# Fitting a helical minibinder to a tetratricopeptide repeat protein

A surface that mixes tyrosine rings and aliphatic side chains with amides and a lysine poses a double problem: a binder must cover the nonpolar patches while leaving the polar groups either a partner or access to water. Such is the site on this target, a tetratricopeptide repeat protein from Campylobacter.

The target sequence, which may be one domain of the protein: QKACDGGNALGCYNLGVLYAKGQGVRQDYQKAAQLYQKACDGGNALGCYNLGVLYAKGQGVRQDYQKAAQLYQKACDGGNAVGCYNLGVLYKNSQSFSTAKQYYGKACDLGLQLGCDGYRKLNERGVN

The starting design, a 69-residue minibinder: SDNSMAAVIHAFLMEIFQNEEKIKEKGKTIKEVLDELKKEYKKLKKKGYSDKKIAEIIDKKLDKLLEEN

Co-folded model of the target and the binder:
Amino acid sequence: QKACDGGNALGCYNLGVLYAKGQGVRQDYQKAAQLYQKACDGGNALGCYNLGVLYAKGQGVRQDYQKAAQLYQKACDGGNAVGCYNLGVLYKNSQSFSTAKQYYGKACDLGLQLGCDGYRKLNERGVN
Amino acid sequence: SDNSMAAVIHAFLMEIFQNEEKIKEKGKTIKEVLDELKKEYKKLKKKGYSDKKIAEIIDKKLDKLLEEN
Repeated sequence: QKACDGGNALGCYNLGVLYAKGQGVRQDYQKAAQLYQKACDGGNALGCYNLGVLYAKGQGVRQDYQKAAQLYQKACDGGNAVGCYNLGVLYKNSQSFSTAKQYYGKACDLGLQLGCDGYRKLNERGVN
Repeated sequence: SDNSMAAVIHAFLMEIFQNEEKIKEKGKTIKEVLDELKKEYKKLKKKGYSDKKIAEIIDKKLDKLLEEN
């Protein structure tokens, strides 16, 4: 359907999900990625997150962890708790502990218990 | 590195959360599923598999876990 025409971010996101899953259309990760990009550019945090997942897995796009992290950042800024948590882990593994604690805290505030646990562990280690 | 493992495994996190009830029905927690996937990643990485191939294998493993058959 043309729900995505005119830059409707939610419509682009929904159509992207149909192509990623092959629901009513032949599964097509390249098409899903294009639609998620439009959704993300239109401010849909789930579109940013789902596109990040495609880059992390190399589905329909060439695998690119830095691009995935950029997209998780956009998703986190748009209120996606899992995107925030993923960034927290990446910063922790890069030994950027204060930044990791901040992103874990954001994930926690958005309702993800994994973020709360990550925040607490770094806090217990004395990370400011 | 640990960031490569985290990137691959945590790409599955939303799918795992969306299927939490099925995981619970199979007697597992989300943490247990994540730990199993991390173990699989490390095993396959030691065998020389690329991260893309590892993601494909993990995708199939998770699909099997979430099926009723």

Every structure and binding outcome here is a computer prediction, not a measurement.

At the start, the binder's first helix makes most of the contacts, running from target Tyr65 past Val53 and Val82 to Leu112. Its N-terminal loop meets target Asn93 and Ser94, and its third helix reaches target Lys57, Gln59 and Tyr65. Each mutant is built on the running best and compared with it, and edits always name binder residues.

## 1. Ala11→Glu

Under Ala11→Glu, predicted affinity for the target goes down. Binder Ala11, in the first helix, rests against target Val53 and Lys57. Glutamate might seem a partner for that lysine, but the mutant has no reliable modelled pose. A plausible inference is that the site is too tight for it.

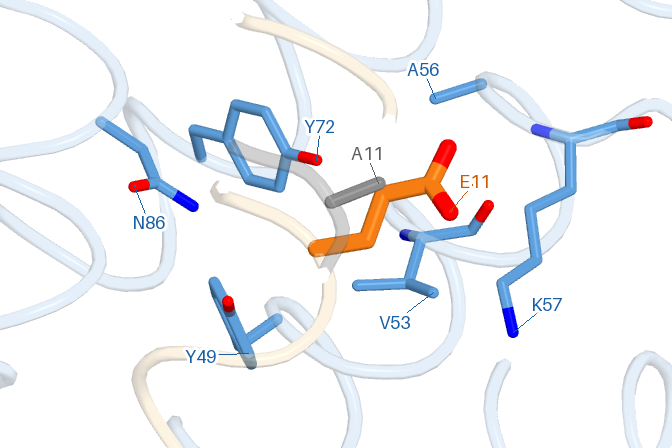
Ala11→Glu, with the old side chain in gray, the new in orange, and target residues including Val53, Ala56 and Lys57 in blue. Here and below, any dashes link polar atoms that lie close in one sampled model; only those that persist from model to model count as bonds in the text.

## 2. Ala11→Leu

Under Ala11→Leu, the computed affinity of this binder moves downward. Leucine is nonpolar, like target Val53, yet again the binder cannot be placed with confidence. Losses with both a charged and an uncharged replacement suggest that size is the difficulty. The starting design remains the running best.

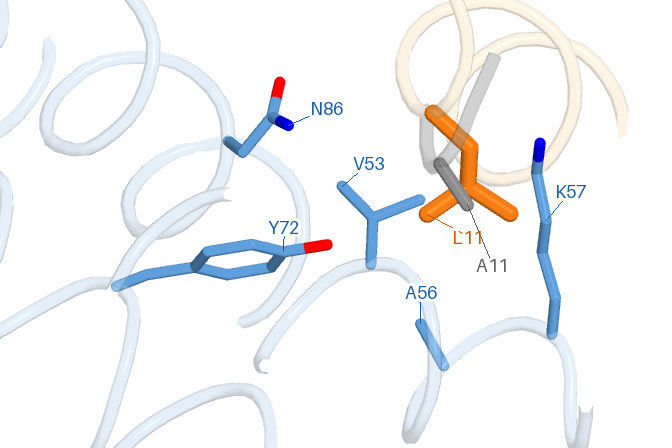
Ala11→Leu among target Val53, Ala56, Lys57, Tyr72 and Asn86.

## 3. Ala7→Phe

The Ala7→Phe variant is predicted to bind the target far better. Alanine at this first-helix position touches only target Tyr65. Phenylalanine keeps that contact and extends to target Ala68, Ala69 and Leu90, while binder Asn3 gains a hydrogen bond to the backbone of that leucine. The ring probably fills a hydrophobic hollow that a methyl group leaves open. This mutant becomes the running best.

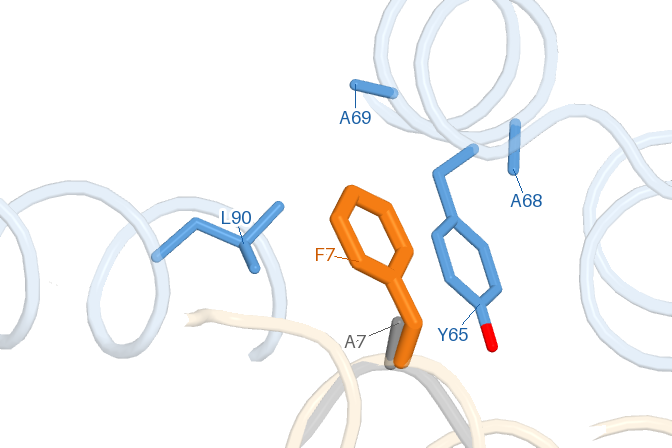
Ala7→Phe with target Tyr65, Ala68, Ala69 and Leu90.

## 4. Lys31→Glu

Swap in Lys31→Glu and the binder is expected to bind much like the running best. Neither side chain at this second-helix position makes a lasting contact with the target, which may be why reversing the charge matters so little. The edit is not kept.

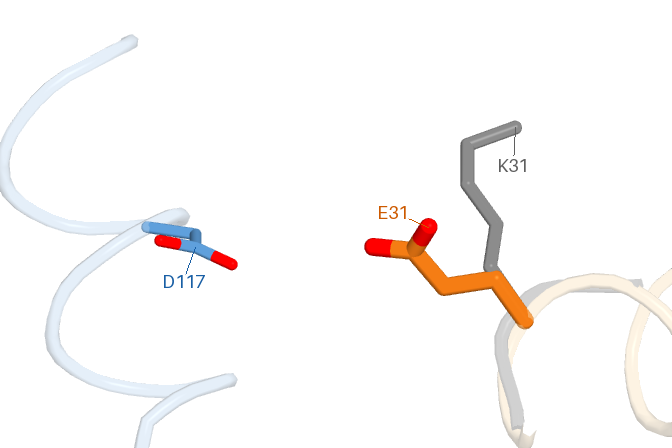
Lys31→Glu, shown with target Asp117.

## 5. Phe12→His + Met14→Gln

The predicted outcome of Phe12→His + Met14→Gln is a large loss of binding. In the first helix, histidine lies against target Lys57, as phenylalanine does. Glutamine retains methionine's contacts with target Tyr49 and Val82, reaches Leu46, and hydrogen-bonds to Asn80 and, through its own backbone, to Tyr49.

Elsewhere, binder Asn3 and Lys52 lose their bonds to the target backbone, and binder Asp51 stops packing against target Tyr65. The new hydrogen bonds may not repay the cost of stripping water from two more polar side chains, though this pair cannot show which edit costs more.

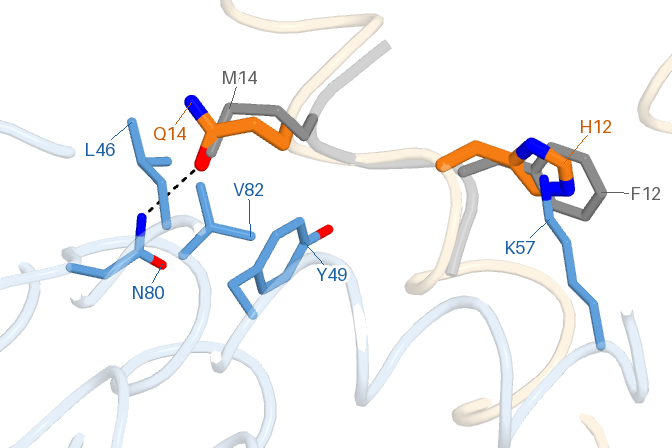
Phe12→His + Met14→Gln with target Leu46, Tyr49, Lys57, Asn80 and Val82.

## 6. Lys31→Glu + Asp51→Asn

Were the binder to take on Lys31→Glu + Asp51→Asn, the predicted result would be a large loss of binding. Binder Asp51, in the third helix, both hydrogen-bonds to target Tyr65 and presses against it. Asparagine keeps only the bond, and binder Lys52 lets go of the backbone of target Gly58. Since Lys31→Glu alone changes little, Asp51→Asn is the likely cause, perhaps because an amide accepts hydrogen bonds less strongly than a carboxylate.

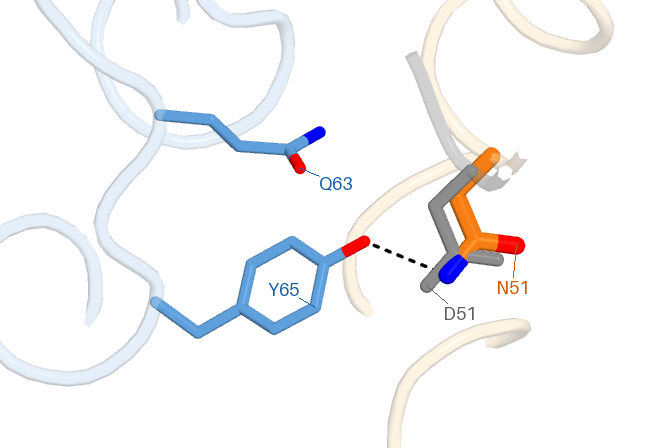
Asp51→Asn with target Gln63 and Tyr65.

## 7. Asn3→Gln

Under Asn3→Gln, modelled affinity for the target holds steady. In the N-terminal loop, the longer amide keeps the hydrogen bonds to target Ser94 and the Leu90 backbone. It trades its bond to target Asn93 for packing, while the backbone of binder Asp2 bonds to that residue instead. The exchange appears even, and the edit is not carried forward.

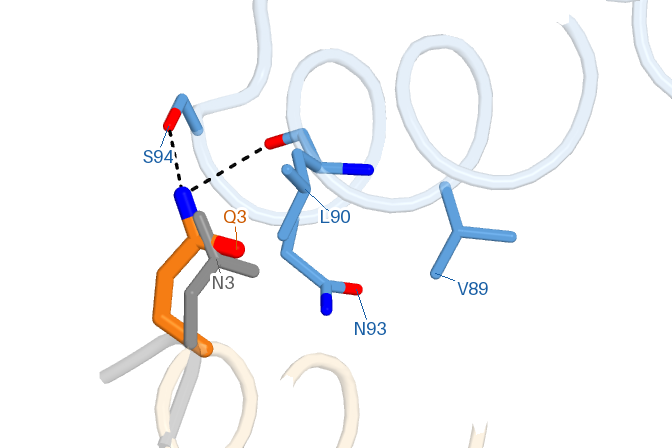
Asn3→Gln with target Val89, Leu90, Asn93 and Ser94.

## 8. Ala11→Val + Lys52→Gln

Under Ala11→Val + Lys52→Gln, the predicted affinity of this binder moves sharply downward. Glutamine preserves the third helix's bond to the backbone of target Gly58. Valine touches target Val53 and Lys57, and its backbone bonds to Tyr49. Despite some gains elsewhere, binder Asn3 loses its bonds to target Leu90 and Asn93, and binder Asp59 its bond to target Gln59. Branched valine may nudge the helix out of place, in keeping with the other enlargements of Ala11, but neither edit is isolated.

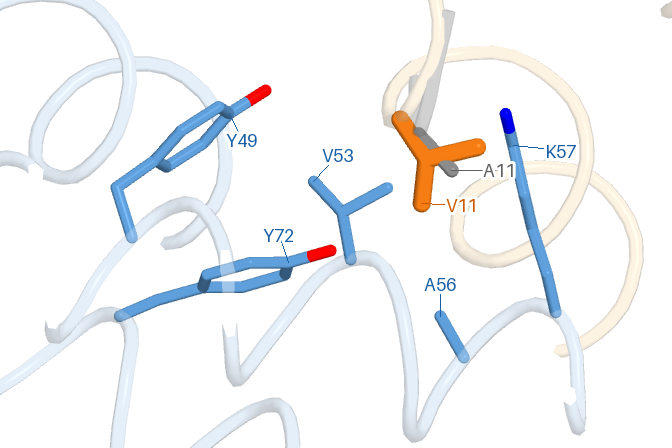
Ala11→Val among target Tyr49, Val53, Ala56, Lys57 and Tyr72.

## 9. Asn3→Trp + Phe7→Trp

The Asn3→Trp + Phe7→Trp variant is computed to bind the target far worse. No trustworthy pose emerges, so new contacts cannot explain the loss. Tryptophan may overfill the hollow that holds binder Phe7, disrupt the hydrogen bonds of binder Asn3, or do both.

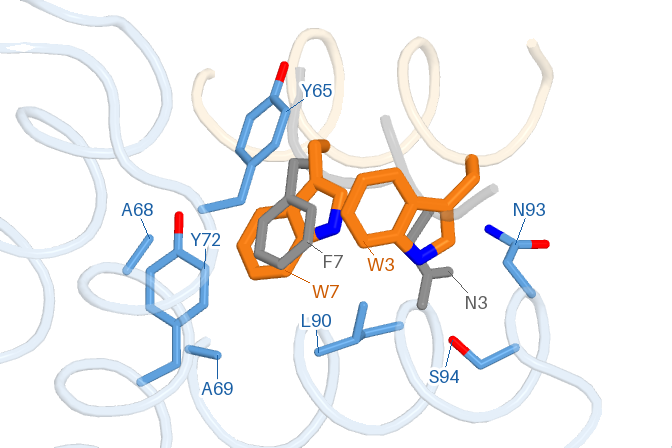
Asn3→Trp + Phe7→Trp with target residues including Tyr65, Ala68, Leu90 and Asn93.

## 10. Phe17→Lys + Lys52→Arg

Swap in Phe17→Lys + Lys52→Arg and the design ends up a stronger predicted binder. In the first helix, lysine takes over phenylalanine's contact with target Leu112. In the third, arginine maintains the hydrogen bond to the backbone of target Gly58. These unchanged contacts do not explain the gain, and neither edit can be credited alone. Both join Ala7→Phe in the running best.

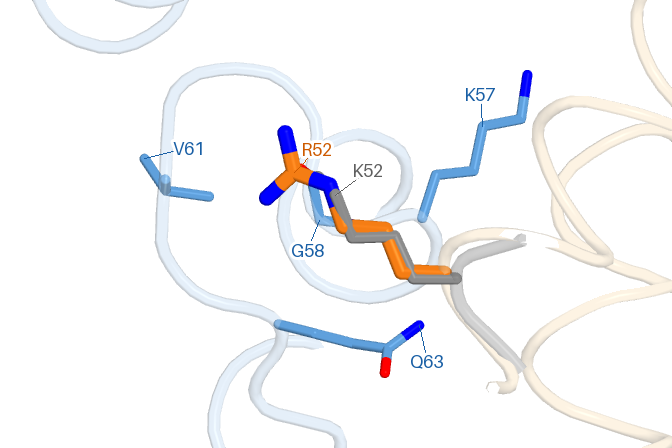
Lys52→Arg with target Lys57, Gly58, Val61 and Gln63.

## 11. Phe12→His

The computed outcome of Phe12→His is a large loss of binding to the target. Either ring lies against target Lys57, but phenylalanine is presumably the better cover for that lysine's hydrocarbon stem. Other contacts shift too: binder Phe7 reaches target Ala56, the backbone of binder Ala11 bonds to target Tyr49, and binder Asp51 loses its packing against target Tyr65. This edit could account for much of the loss in mutant 5.

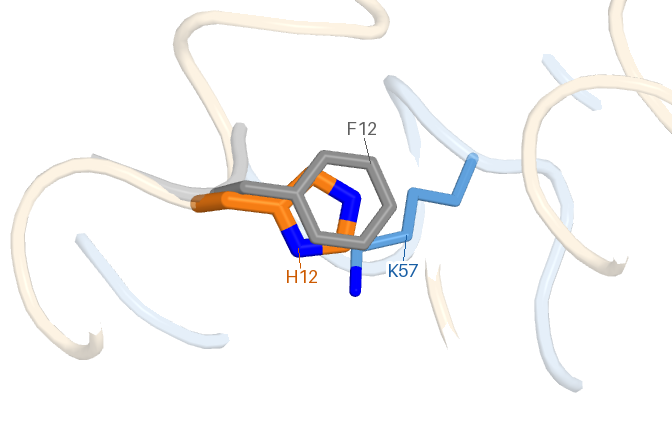
Phe12→His beside target Lys57.

## 12. Asn3→Gln + Met14→Gln

Were the binder to take on Asn3→Gln + Met14→Gln, the expected result would be a steep loss of binding. Binder Gln3 gives up the bond to target Asn93, and binder Gln14 stays against target Tyr49 but leaves Val82. Because Asn3→Gln is tolerated in mutant 7, suspicion falls on the removal of methionine's flexible, nonpolar chain.

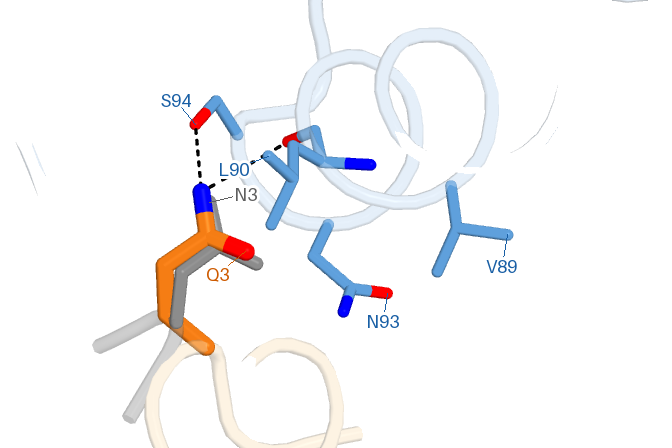
Asn3→Gln beside target Val89, Leu90, Asn93 and Ser94.

## 13. Asp2→Asn + Asp51→Asn

Under Asp2→Asn + Asp51→Asn, predicted affinity for the target goes far down. Binder Asp2 has no stable partner on the target, and its replacement only grazes target Asn93. Binder Asn51 again keeps the hydrogen bond to target Tyr65 without the packing. Together with mutant 6, this points to the carboxylate at position 51, although a contribution from position 2 is not excluded.

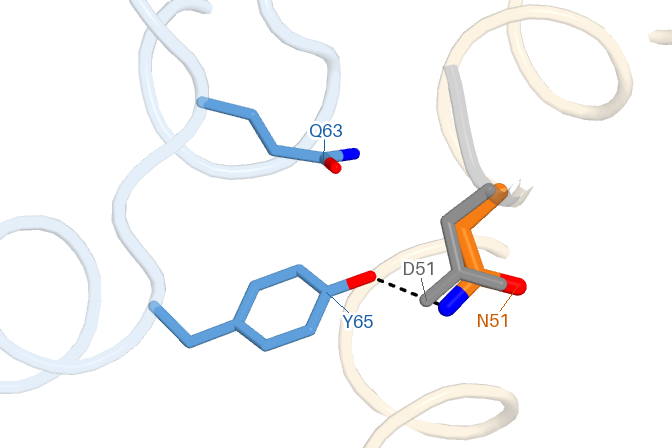
Asp51→Asn beside target Gln63 and Tyr65.

## 14. Asn3→Gln + His10→Gly

Under Asn3→Gln + His10→Gly, the modelled affinity of this binder hardly moves. Glycine gives up histidine's contact with target Val89, but the hydrogen bond to target Asn86 survives because it comes from the first helix's backbone. The loop rearranges its contacts as in mutant 7. The histidine side chain seems to add little, unless the two edits offset each other. Neither is kept.

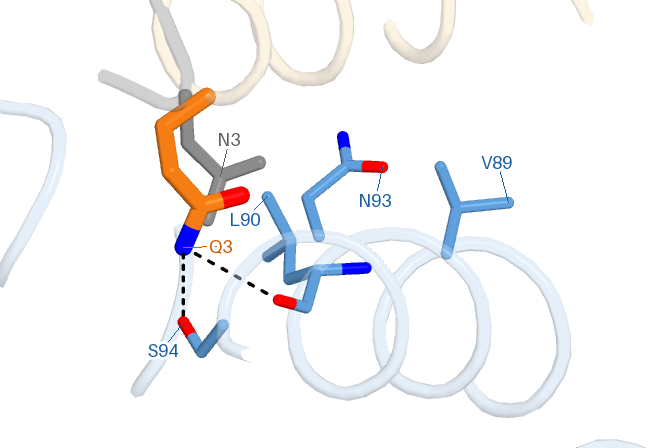
Asn3→Gln, shown with target Val89, Leu90, Asn93 and Ser94.

## 15. Asn3→Gln + Lys31→Glu

The Asn3→Gln + Lys31→Glu variant is predicted to bind about as well as the running best, which stays unchanged. The bond to target Asn93 again passes from binder position 3 to the backbone of binder Asp2. Binder Glu31 now touches target Leu114 but lies near the like charge of target Asp117. These effects may cancel, or both may be small.

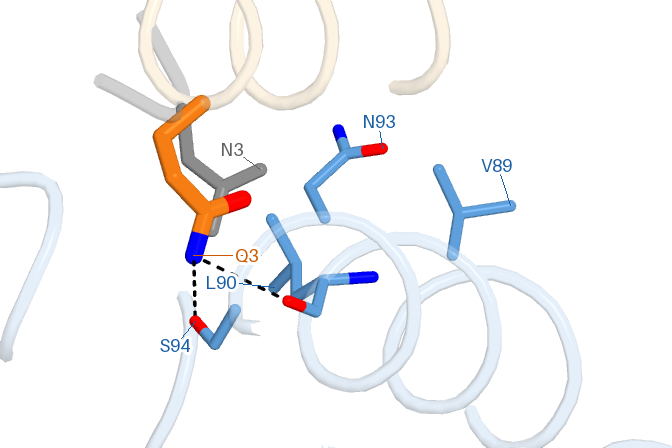
Asn3→Gln among target Val89, Leu90, Asn93 and Ser94.

## 16. Met14→Gln + Lys31→Glu

Swap in Met14→Gln + Lys31→Glu and the design ends up a weaker predicted binder. Glutamine holds both target Tyr49 and Val82 and adds a bond from its backbone to the tyrosine, while binder Ser4 loses touch with target Tyr65. Binder Glu31 sits as in mutant 15. Every mutant carrying Gln14 fares worse, whether or not it reaches target Val82, which suggests that polarity is the problem.

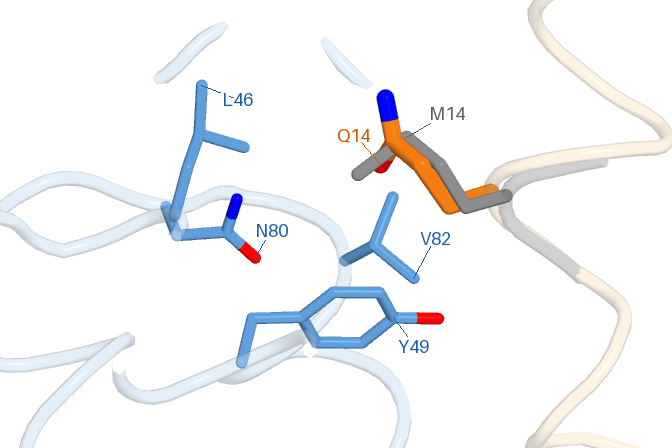
Met14→Gln with target Leu46, Tyr49, Asn80 and Val82.

## The final design and what the target wants

The overall best is mutant 10, which carries Ala7→Phe + Phe17→Lys + Lys52→Arg. Its interface is modelled with confidence, and it is predicted to bind far better than the starting design.

Its sequence: SDNSMAFVIHAFLMEIKQNEEKIKEKGKTIKEVLDELKKEYKKLKKKGYSDRKIAEIIDKKLDKLLEEN

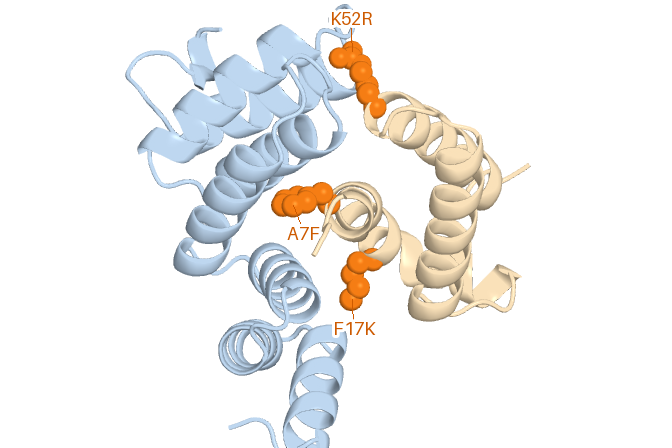
The final complex, with the target in pale blue, the binder in pale orange, and side chains that differ from the start as orange spheres.

The predictions favor a first helix whose nonpolar side chains are matched in size to the target. Binder position 7 offers the clearest gain, with phenylalanine against target Tyr65, Ala68, Ala69 and Leu90. They also favor a small alanine at 11 beside target Val53, phenylalanine at 12 along target Lys57, and methionine at 14 against target Tyr49 and Val82.

Around this core, the predictions favor aspartate at binder position 51 for target Tyr65 and accept either amide at 3 for target Leu90 and Ser94. Binder Lys17 and Arg52 are supported only as a pair, while positions 10 and 31 appear tolerant. The changes to avoid are a larger residue at 11 and histidine at 12 and, on the evidence of paired edits, glutamine at 14, asparagine at 51, and tryptophans at 3 and 7 together.